The binder covers a patch of strands and adjoining loops on an RlpA-like protein double-psi beta-barrel domain-containing protein from Actinomycetota. This surface mixes aromatic and aliphatic side chains with polar and positively charged ones. All structures and outcomes described here are computed, and none has been measured.

The target sequence is: MLAVAVAVFVAHRHRHHLVLPAGAGPWYGALAAAFSPAGRTVCGVKVGIDTVGVGHQQLPCGVRLYVRFGDRTVLTNVIDRGDVPPGRGLNLTPKLAELLGVEGTQRVEWRFTR

The starting minibinder, of 64 residues, is: MPKYTKFHLINIYTGESKPATPAEVARLRALVAAGDISKIEPVTDEWVYVLETEDGEPLFSVRR

In silico complex, binder last:
Amino acid sequence: MLAVAVAVFVAHRHRHHLVLPAGAGPWYGALAAAFSPAGRTVCGVKVGIDTVGVGHQQLPCGVRLYVRFGDRTVLTNVIDRGDVPPGRGLNLTPKLAELLGVEGTQRVEWRFTR
Amino acid sequence: MPKYTKFHLINIYTGESKPATPAEVARLRALVAAGDISKIEPVTDEWVYVLETEDGEPLFSVRR
């Protein structure tokens, strides 16, 4: 009885911790859309069908960030720093766009993990 | 030209954040008002200014 109750409580706490990271800085806004870079990115990443990552012209390669759209949030990292179309702040790998539910160009939010 | 309403510093690698001083904010506002946004330089290779619009869109003062 007691052991079962403890397991249920722990599972609920882990779920809440995944949604609300402590010490979070501001959420930034960006227009975002899927992109398909040819070959390896400037960060040395070859984007495949399952690759989850973002392109950003100003952030260093490998920087970790949360990206959210609607009620979905995904932890990912900068995998490309190449050109972003005018008016767009963030490129999404096709897999990341799928996970977020982003179709076409949409306003997303992102933040550093710290 | 975007209207920037927030000015602060971040570590561009980690996202660690701290406020810009009043003197820094005054200098950044003057550069923005003059149309000299491209002249805004980072404090160090790691610590850069962030200018945010009211909608939360950032511009980072990274080196080219």
């Amino acid at each position: 009885m007691l052991a079962v109750a403890v397991a249920v409580f722990v599972a609920h706490r882990h779920r809440h911790h995944l949604v609300l990271p402590a010490g979070a800085g501001p959420w930034y806004g960006a227009l975002a859309a899927a992109f398909s870079p040819a070959g390896r990115t400037v960060c040395g990443v070859k984007v495949g069908i399952d690759t989850v990552g973002v392109g950003h012209q100003q952030l260093p390669c490998g920087v970790r960030l949360y990206v959210r759209f609607g009620d979905r949030t995904v932890l990912t990292n900068v995998i490309d720093r190449g050109d972003v179309p005018p008016g767009r702040g963030l490129n999404l790998t096709p897999k990341l766009a799928e996970l977020l539910g982003v179709e076409g160009t949409q306003r997303v939010e992102w933040r550093f993990t710290r | 030209m975007p209207k920037y309403t927030k000015f602060h510093l971040i570590n561009i690698y980690t996202g660690e954040s701290k406020p810009a001083t009043p003197a820094e904010v005054a200098r950044l506002r003057a550069l923005v008002a003059a149309g000299d946004i491209s002249k805004i330089e980072p404090v160090t290779d790691e610590w850069v200014y962030v200018l945010e619009t009211e909608d939360g869109e950032p511009l980072f003062s990274v080196r080219r």

Initially, the binder's fourth strand lies against the target, with binder G56 making a backbone hydrogen bond to target G29 and binder F60 sitting among several target rings. Binder loop residues I12 and Y13 rest against target P60. Each design is compared with the best one so far, called the working design.

Here is the call for V50A/L59D: predicted binding is sharply down. In the starting design, V50 on the binder's third strand contacts target Y28, while L59 on its fourth only grazes target Q58. The variant cannot be placed reliably on the target. Aspartate is poorly suited to strands and may unsettle this one, but the pair alone does not show which mutation is responsible.

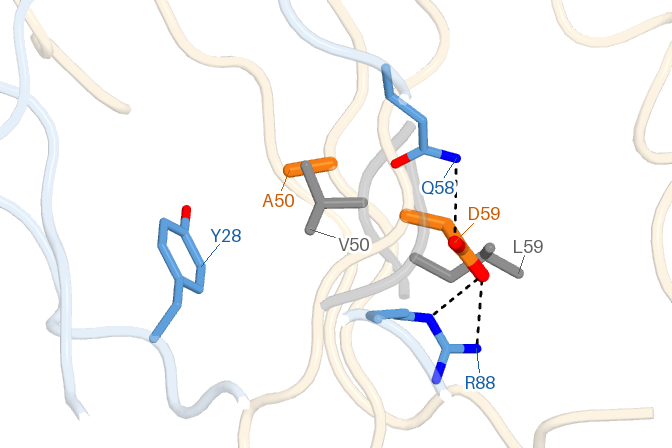
V50A/L59D near target Y28, Q58 and R88, with old side chains in gray, new ones in orange and target residues in blue. Only one of the repeated predictions is pictured each time, with dashes for its possible hydrogen bonds; the text goes by what most predictions agree on, which may be fewer bonds.

Swapped into the working design, E57Y boosts predicted binding to the target. The glutamate, on the binder's fourth strand, scarcely reaches target G29 and R107. Tyrosine lies against target G29, A30, R88 and R107 and hydrogen bonds to R107. Its broad ring probably suits the small glycine and alanine while retaining a polar group for the arginine. E57Y is carried forward.

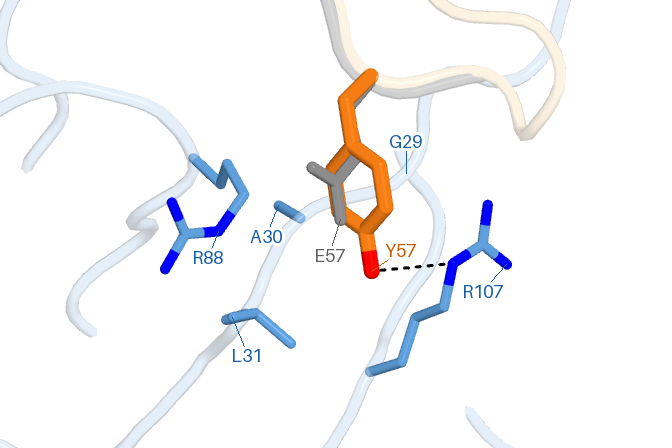
E57Y with target G29, A30, L31, R88 and R107.

If we introduce F60S, we see much looser binding in the prediction. Binder F60 contacts target Y28, H56, Q58, W110 and F112, and its backbone hydrogen bonds to Q58. With serine the binder adopts a different pose, in which this residue merely brushes target Y28 and G29. A small polar side chain apparently cannot fill the aromatic site, and F60 stays.

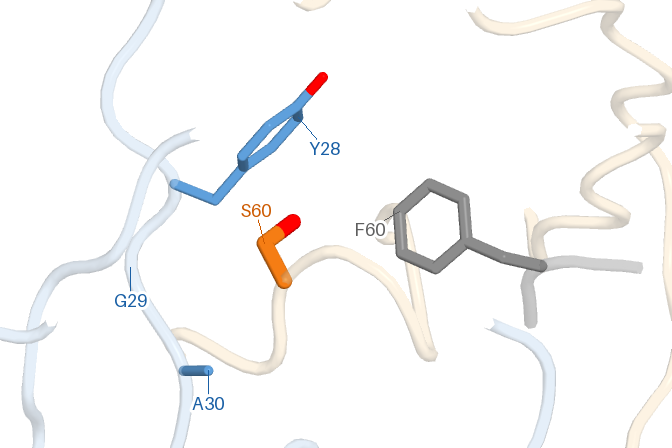
F60S near target Y28, G29 and A30, with the old binder laid onto the new pose.

For I12K, the call is that predicted binding falls steeply. The isoleucine, in a binder loop, makes nonpolar contact with target L59 and P60, whereas the lysine variant has no dependable placement. The cost of bringing a charge against leucine and proline is a plausible cause. The mutation is discarded.

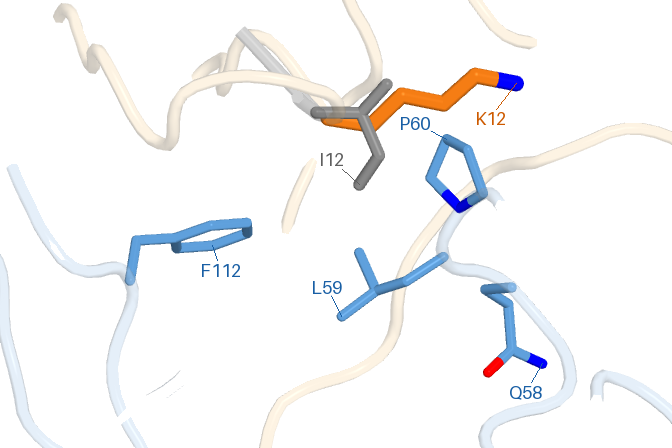
I12K with target Q58, L59, P60 and F112.

Placed in the working design, Y13E/Y57S severely impairs modelled binding. It removes two binder rings, Y13 against target P60 and Y57 against the patch around target G29 and R107, and leaves the arrangement of the complex uncertain. Lost packing at either site could contribute, so both tyrosines are retained without their effects being separated.

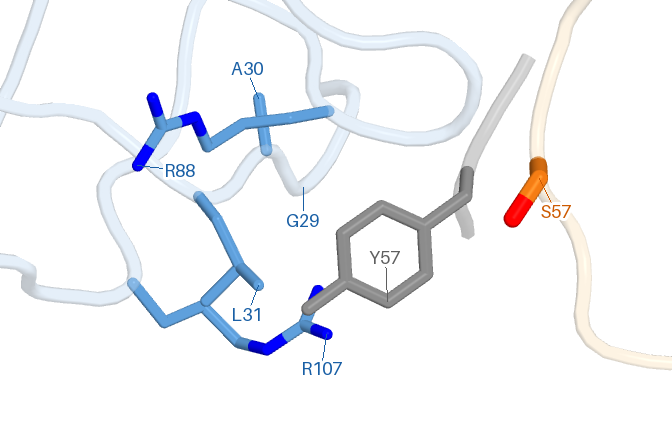
The Y57S mutation with target G29, A30, L31, R88 and R107.

If we make G56P/F60L, much weaker binding is expected. Binder G56 pairs with the backbone of target G29, and F60 occupies the aromatic site; no trustworthy pose emerges once both are replaced. Proline lacks an amide hydrogen and restricts the backbone, while leucine offers less flat surface than phenylalanine. Either could explain the loss, and neither is kept.

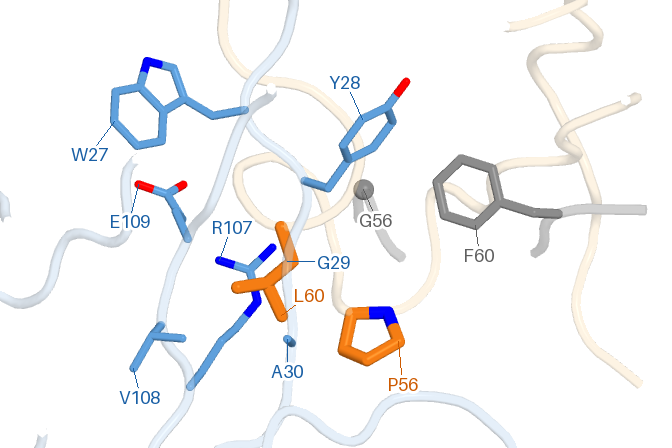
G56P/F60L laid onto the earlier design's pose, with target residues including Y28, G29, A30 and R107.

The call for L59Y is that predicted binding is up. Where the binder's leucine hardly meets target Q58, tyrosine settles against both Q58 and P86 of the target. The larger side chain, which is also comfortable in a strand, seems to bridge the gap to these target loops. L59Y joins E57Y in the working design.

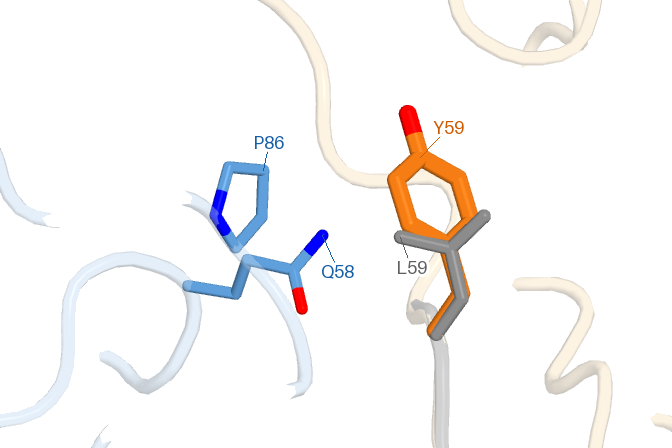
L59Y with target Q58 and P86.

Swapped into this working design, Y57E/Y59D greatly weakens predicted binding. Binder Y57 covers target G29, A30 and R107, and binder Y59 meets target Q58 and P86. With acids at both positions, the binder cannot be positioned with confidence. Negative charge appears a poor substitute for the two rings, despite the target's arginines, and the pair is rejected.

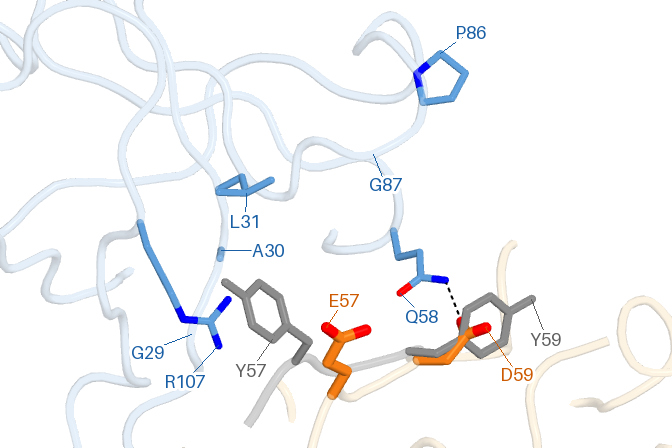
Y57E/Y59D with target residues including G29, A30, Q58, P86 and R107.

If we introduce Y57E alone, the computed result is looser binding. The glutamate still contacts target G29 and forms a salt bridge with target R107, but packing against A30 and R107 is lost, and binder Y59 leaves target P86. The charge pair seemingly does not repay the missing ring, so Y57 stays. The drop is smaller than for Y57E/Y59D, which suggests that aspartate at binder position 59 does harm of its own.

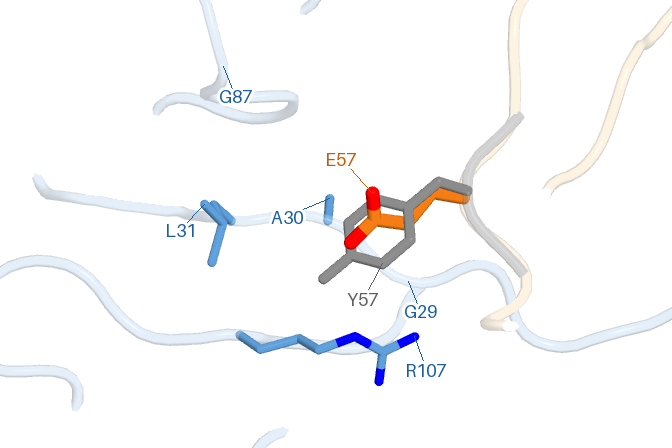
Y57E with target G29, A30, L31, G87 and R107.

Here is the call for G15I: modelled binding is far down. G15, on the binder's second strand, has only a glancing contact with target F112, and the isoleucine variant yields no reliable complex. The contacts do not explain so large a loss, although a branched side chain may crowd the site or disfavor a backbone shape that glycine allows. Glycine is retained.

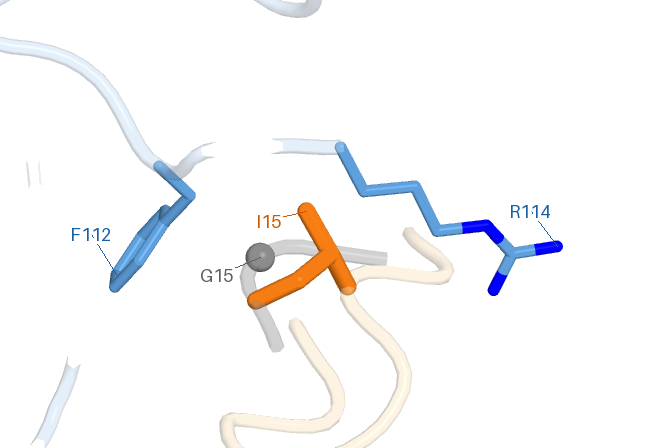
G15I with target F112 and R114.

Built into the working design, F60L/V62N strongly impairs predicted binding. Binder L60 keeps the backbone hydrogen bond to target Q58 but loses the ring's packing against target H56, Q58, L59, W110 and F112. In the following binder loop, N62 preserves valine's contact with target Q58 and adds a hydrogen bond to its backbone. Elsewhere, binder H8 and I10 gain contacts with target Y28, while binder I12, T14 and Y59 lose target L59, R114 and Q58, respectively. The missing ring is a likely contributor, given F60S, but F60L is not isolated here. Both mutations are dropped.

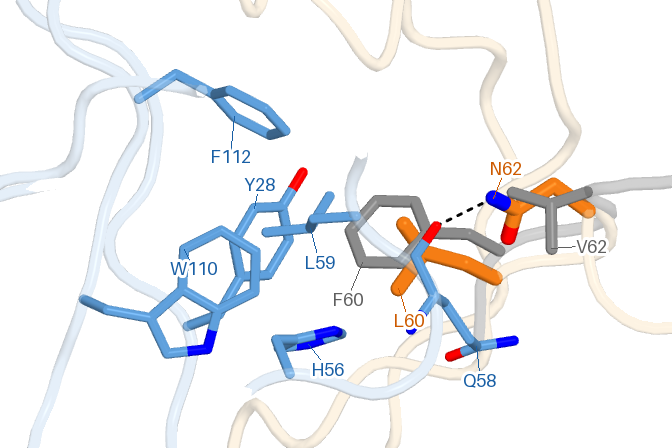
F60L/V62N with target Y28, H56, Q58, L59, W110 and F112.

If we substitute Y13I, looser binding is predicted. Both side chains reach target P60 from the binder loop, and binder F60 even regains a contact with target Y28 that the working design lacks. The contacts thus offer no clear explanation, though a flat ring may fit against proline better than a branched chain does. Y13 remains.

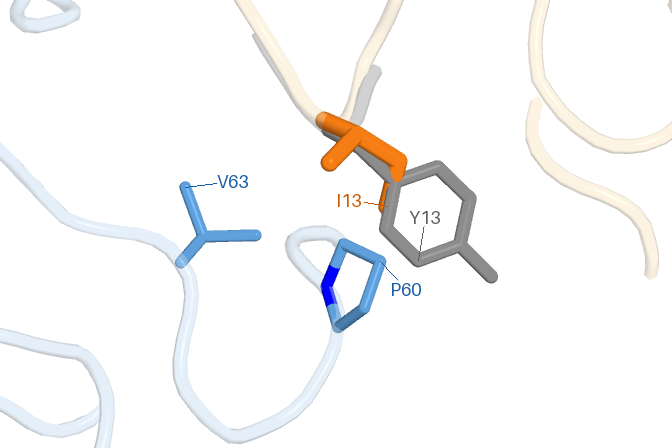
Y13I with target P60 and V63.

For I10V/V50A, the call is that predicted binding rises. V10, on the binder's first strand, maintains isoleucine's contact with target F112, and binder position 50 only skims target Y28 both before and after. The changes lie elsewhere: binder H8 now hydrogen bonds to and rests against target Y28, binder F60 also engages Y28, and binder T14 loses target R114. Smaller side chains may let the binder settle around Y28, although neither mutation can be credited alone. Both are carried forward, and the tolerance of V50A here makes L59D the likelier cause of the loss with V50A/L59D.

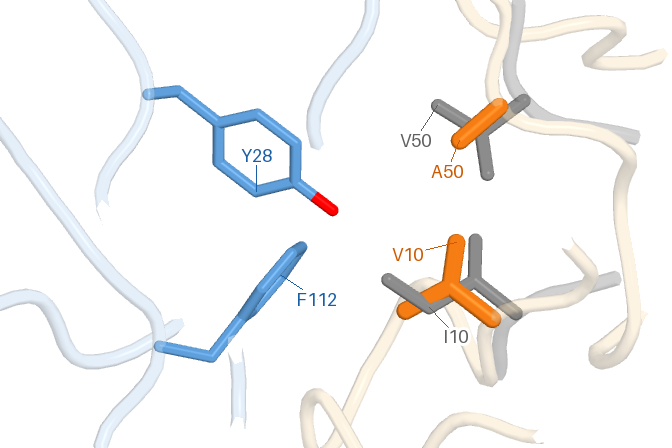
I10V/V50A with target Y28 and F112.

Swapped into the working design, Y4R drastically reduces modelled binding. Neither residue at this binder loop position makes a persistent contact with the target, so the interface does not account for the result. An effect on the binder's own fold is possible. The mutation is not adopted.

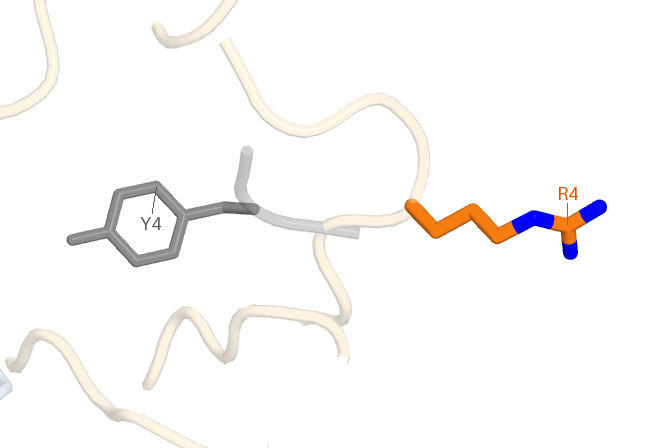
Y4R, with the old binder laid onto the new pose and no target residue near enough to draw.

If we introduce E52Q, we see roughly steady predicted binding. Glutamate and glutamine both lie against target Y28 from the binder's third strand, suggesting that this contact depends little on charge. The working design keeps E52.

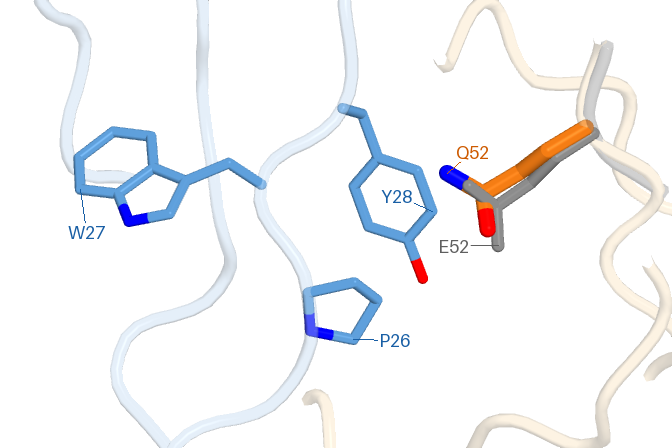
E52Q with target P26, W27 and Y28.

The call for D55S is that predicted binding is essentially flat. This binder loop residue makes a backbone hydrogen bond to target R107 in both cases, which probably explains why the side chain matters little. D55 is retained.

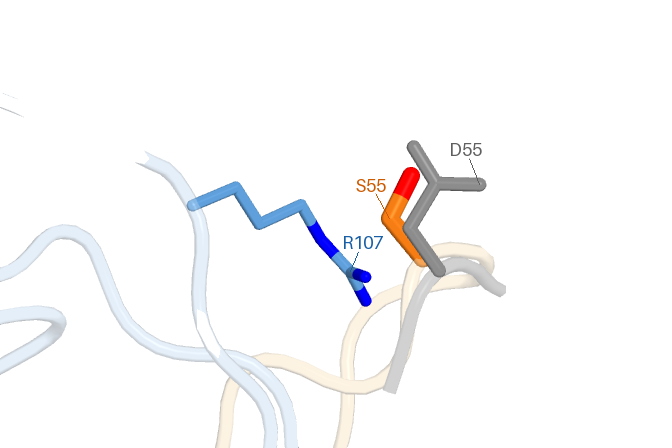
D55S with target R107.

The best design overall carries I10V/V50A/E57Y/L59Y. It is predicted to bind far better than the starting design, and its interface is modelled with confidence.

Its sequence is: MPKYTKFHLVNIYTGESKPATPAEVARLRALVAAGDISKIEPVTDEWVYALETEDGYPYFSVRR

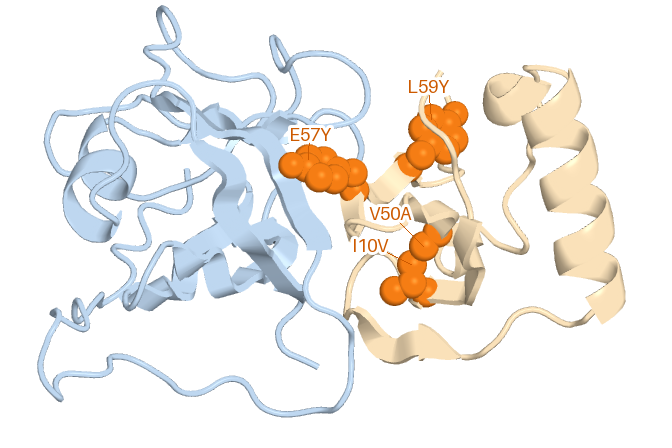
The whole final complex, with the target in pale blue, the binder in pale orange and side chains that differ from the start as orange spheres.

The predictions favor a binder whose fourth strand pairs with target G29 through G56 and presents aromatic side chains. Phenylalanine at binder position 60 fills the site formed by target Y28, H56, Q58, L59, W110 and F112. Tyrosine at 57 covers target G29 and A30 and hydrogen bonds to R107, while tyrosine at 59 reaches target Q58. Beside this strand, the preferred binder has nonpolar I12 and aromatic Y13 against target P60, glycine at 15, and the smaller pair V10 and A50, with which H8 engages target Y28. Binder positions 52 and 55 tolerate the neutral polar replacements tried.

The predictions disfavor acids at binder positions 57 and 59, even where a salt bridge forms, as well as lysine at 12, isoleucine at 15 and loss of the ring at 13 or 60. Proline at 56 is suspect, though tested only in a pair, and arginine at 4 is best avoided despite making no lasting contact with the target.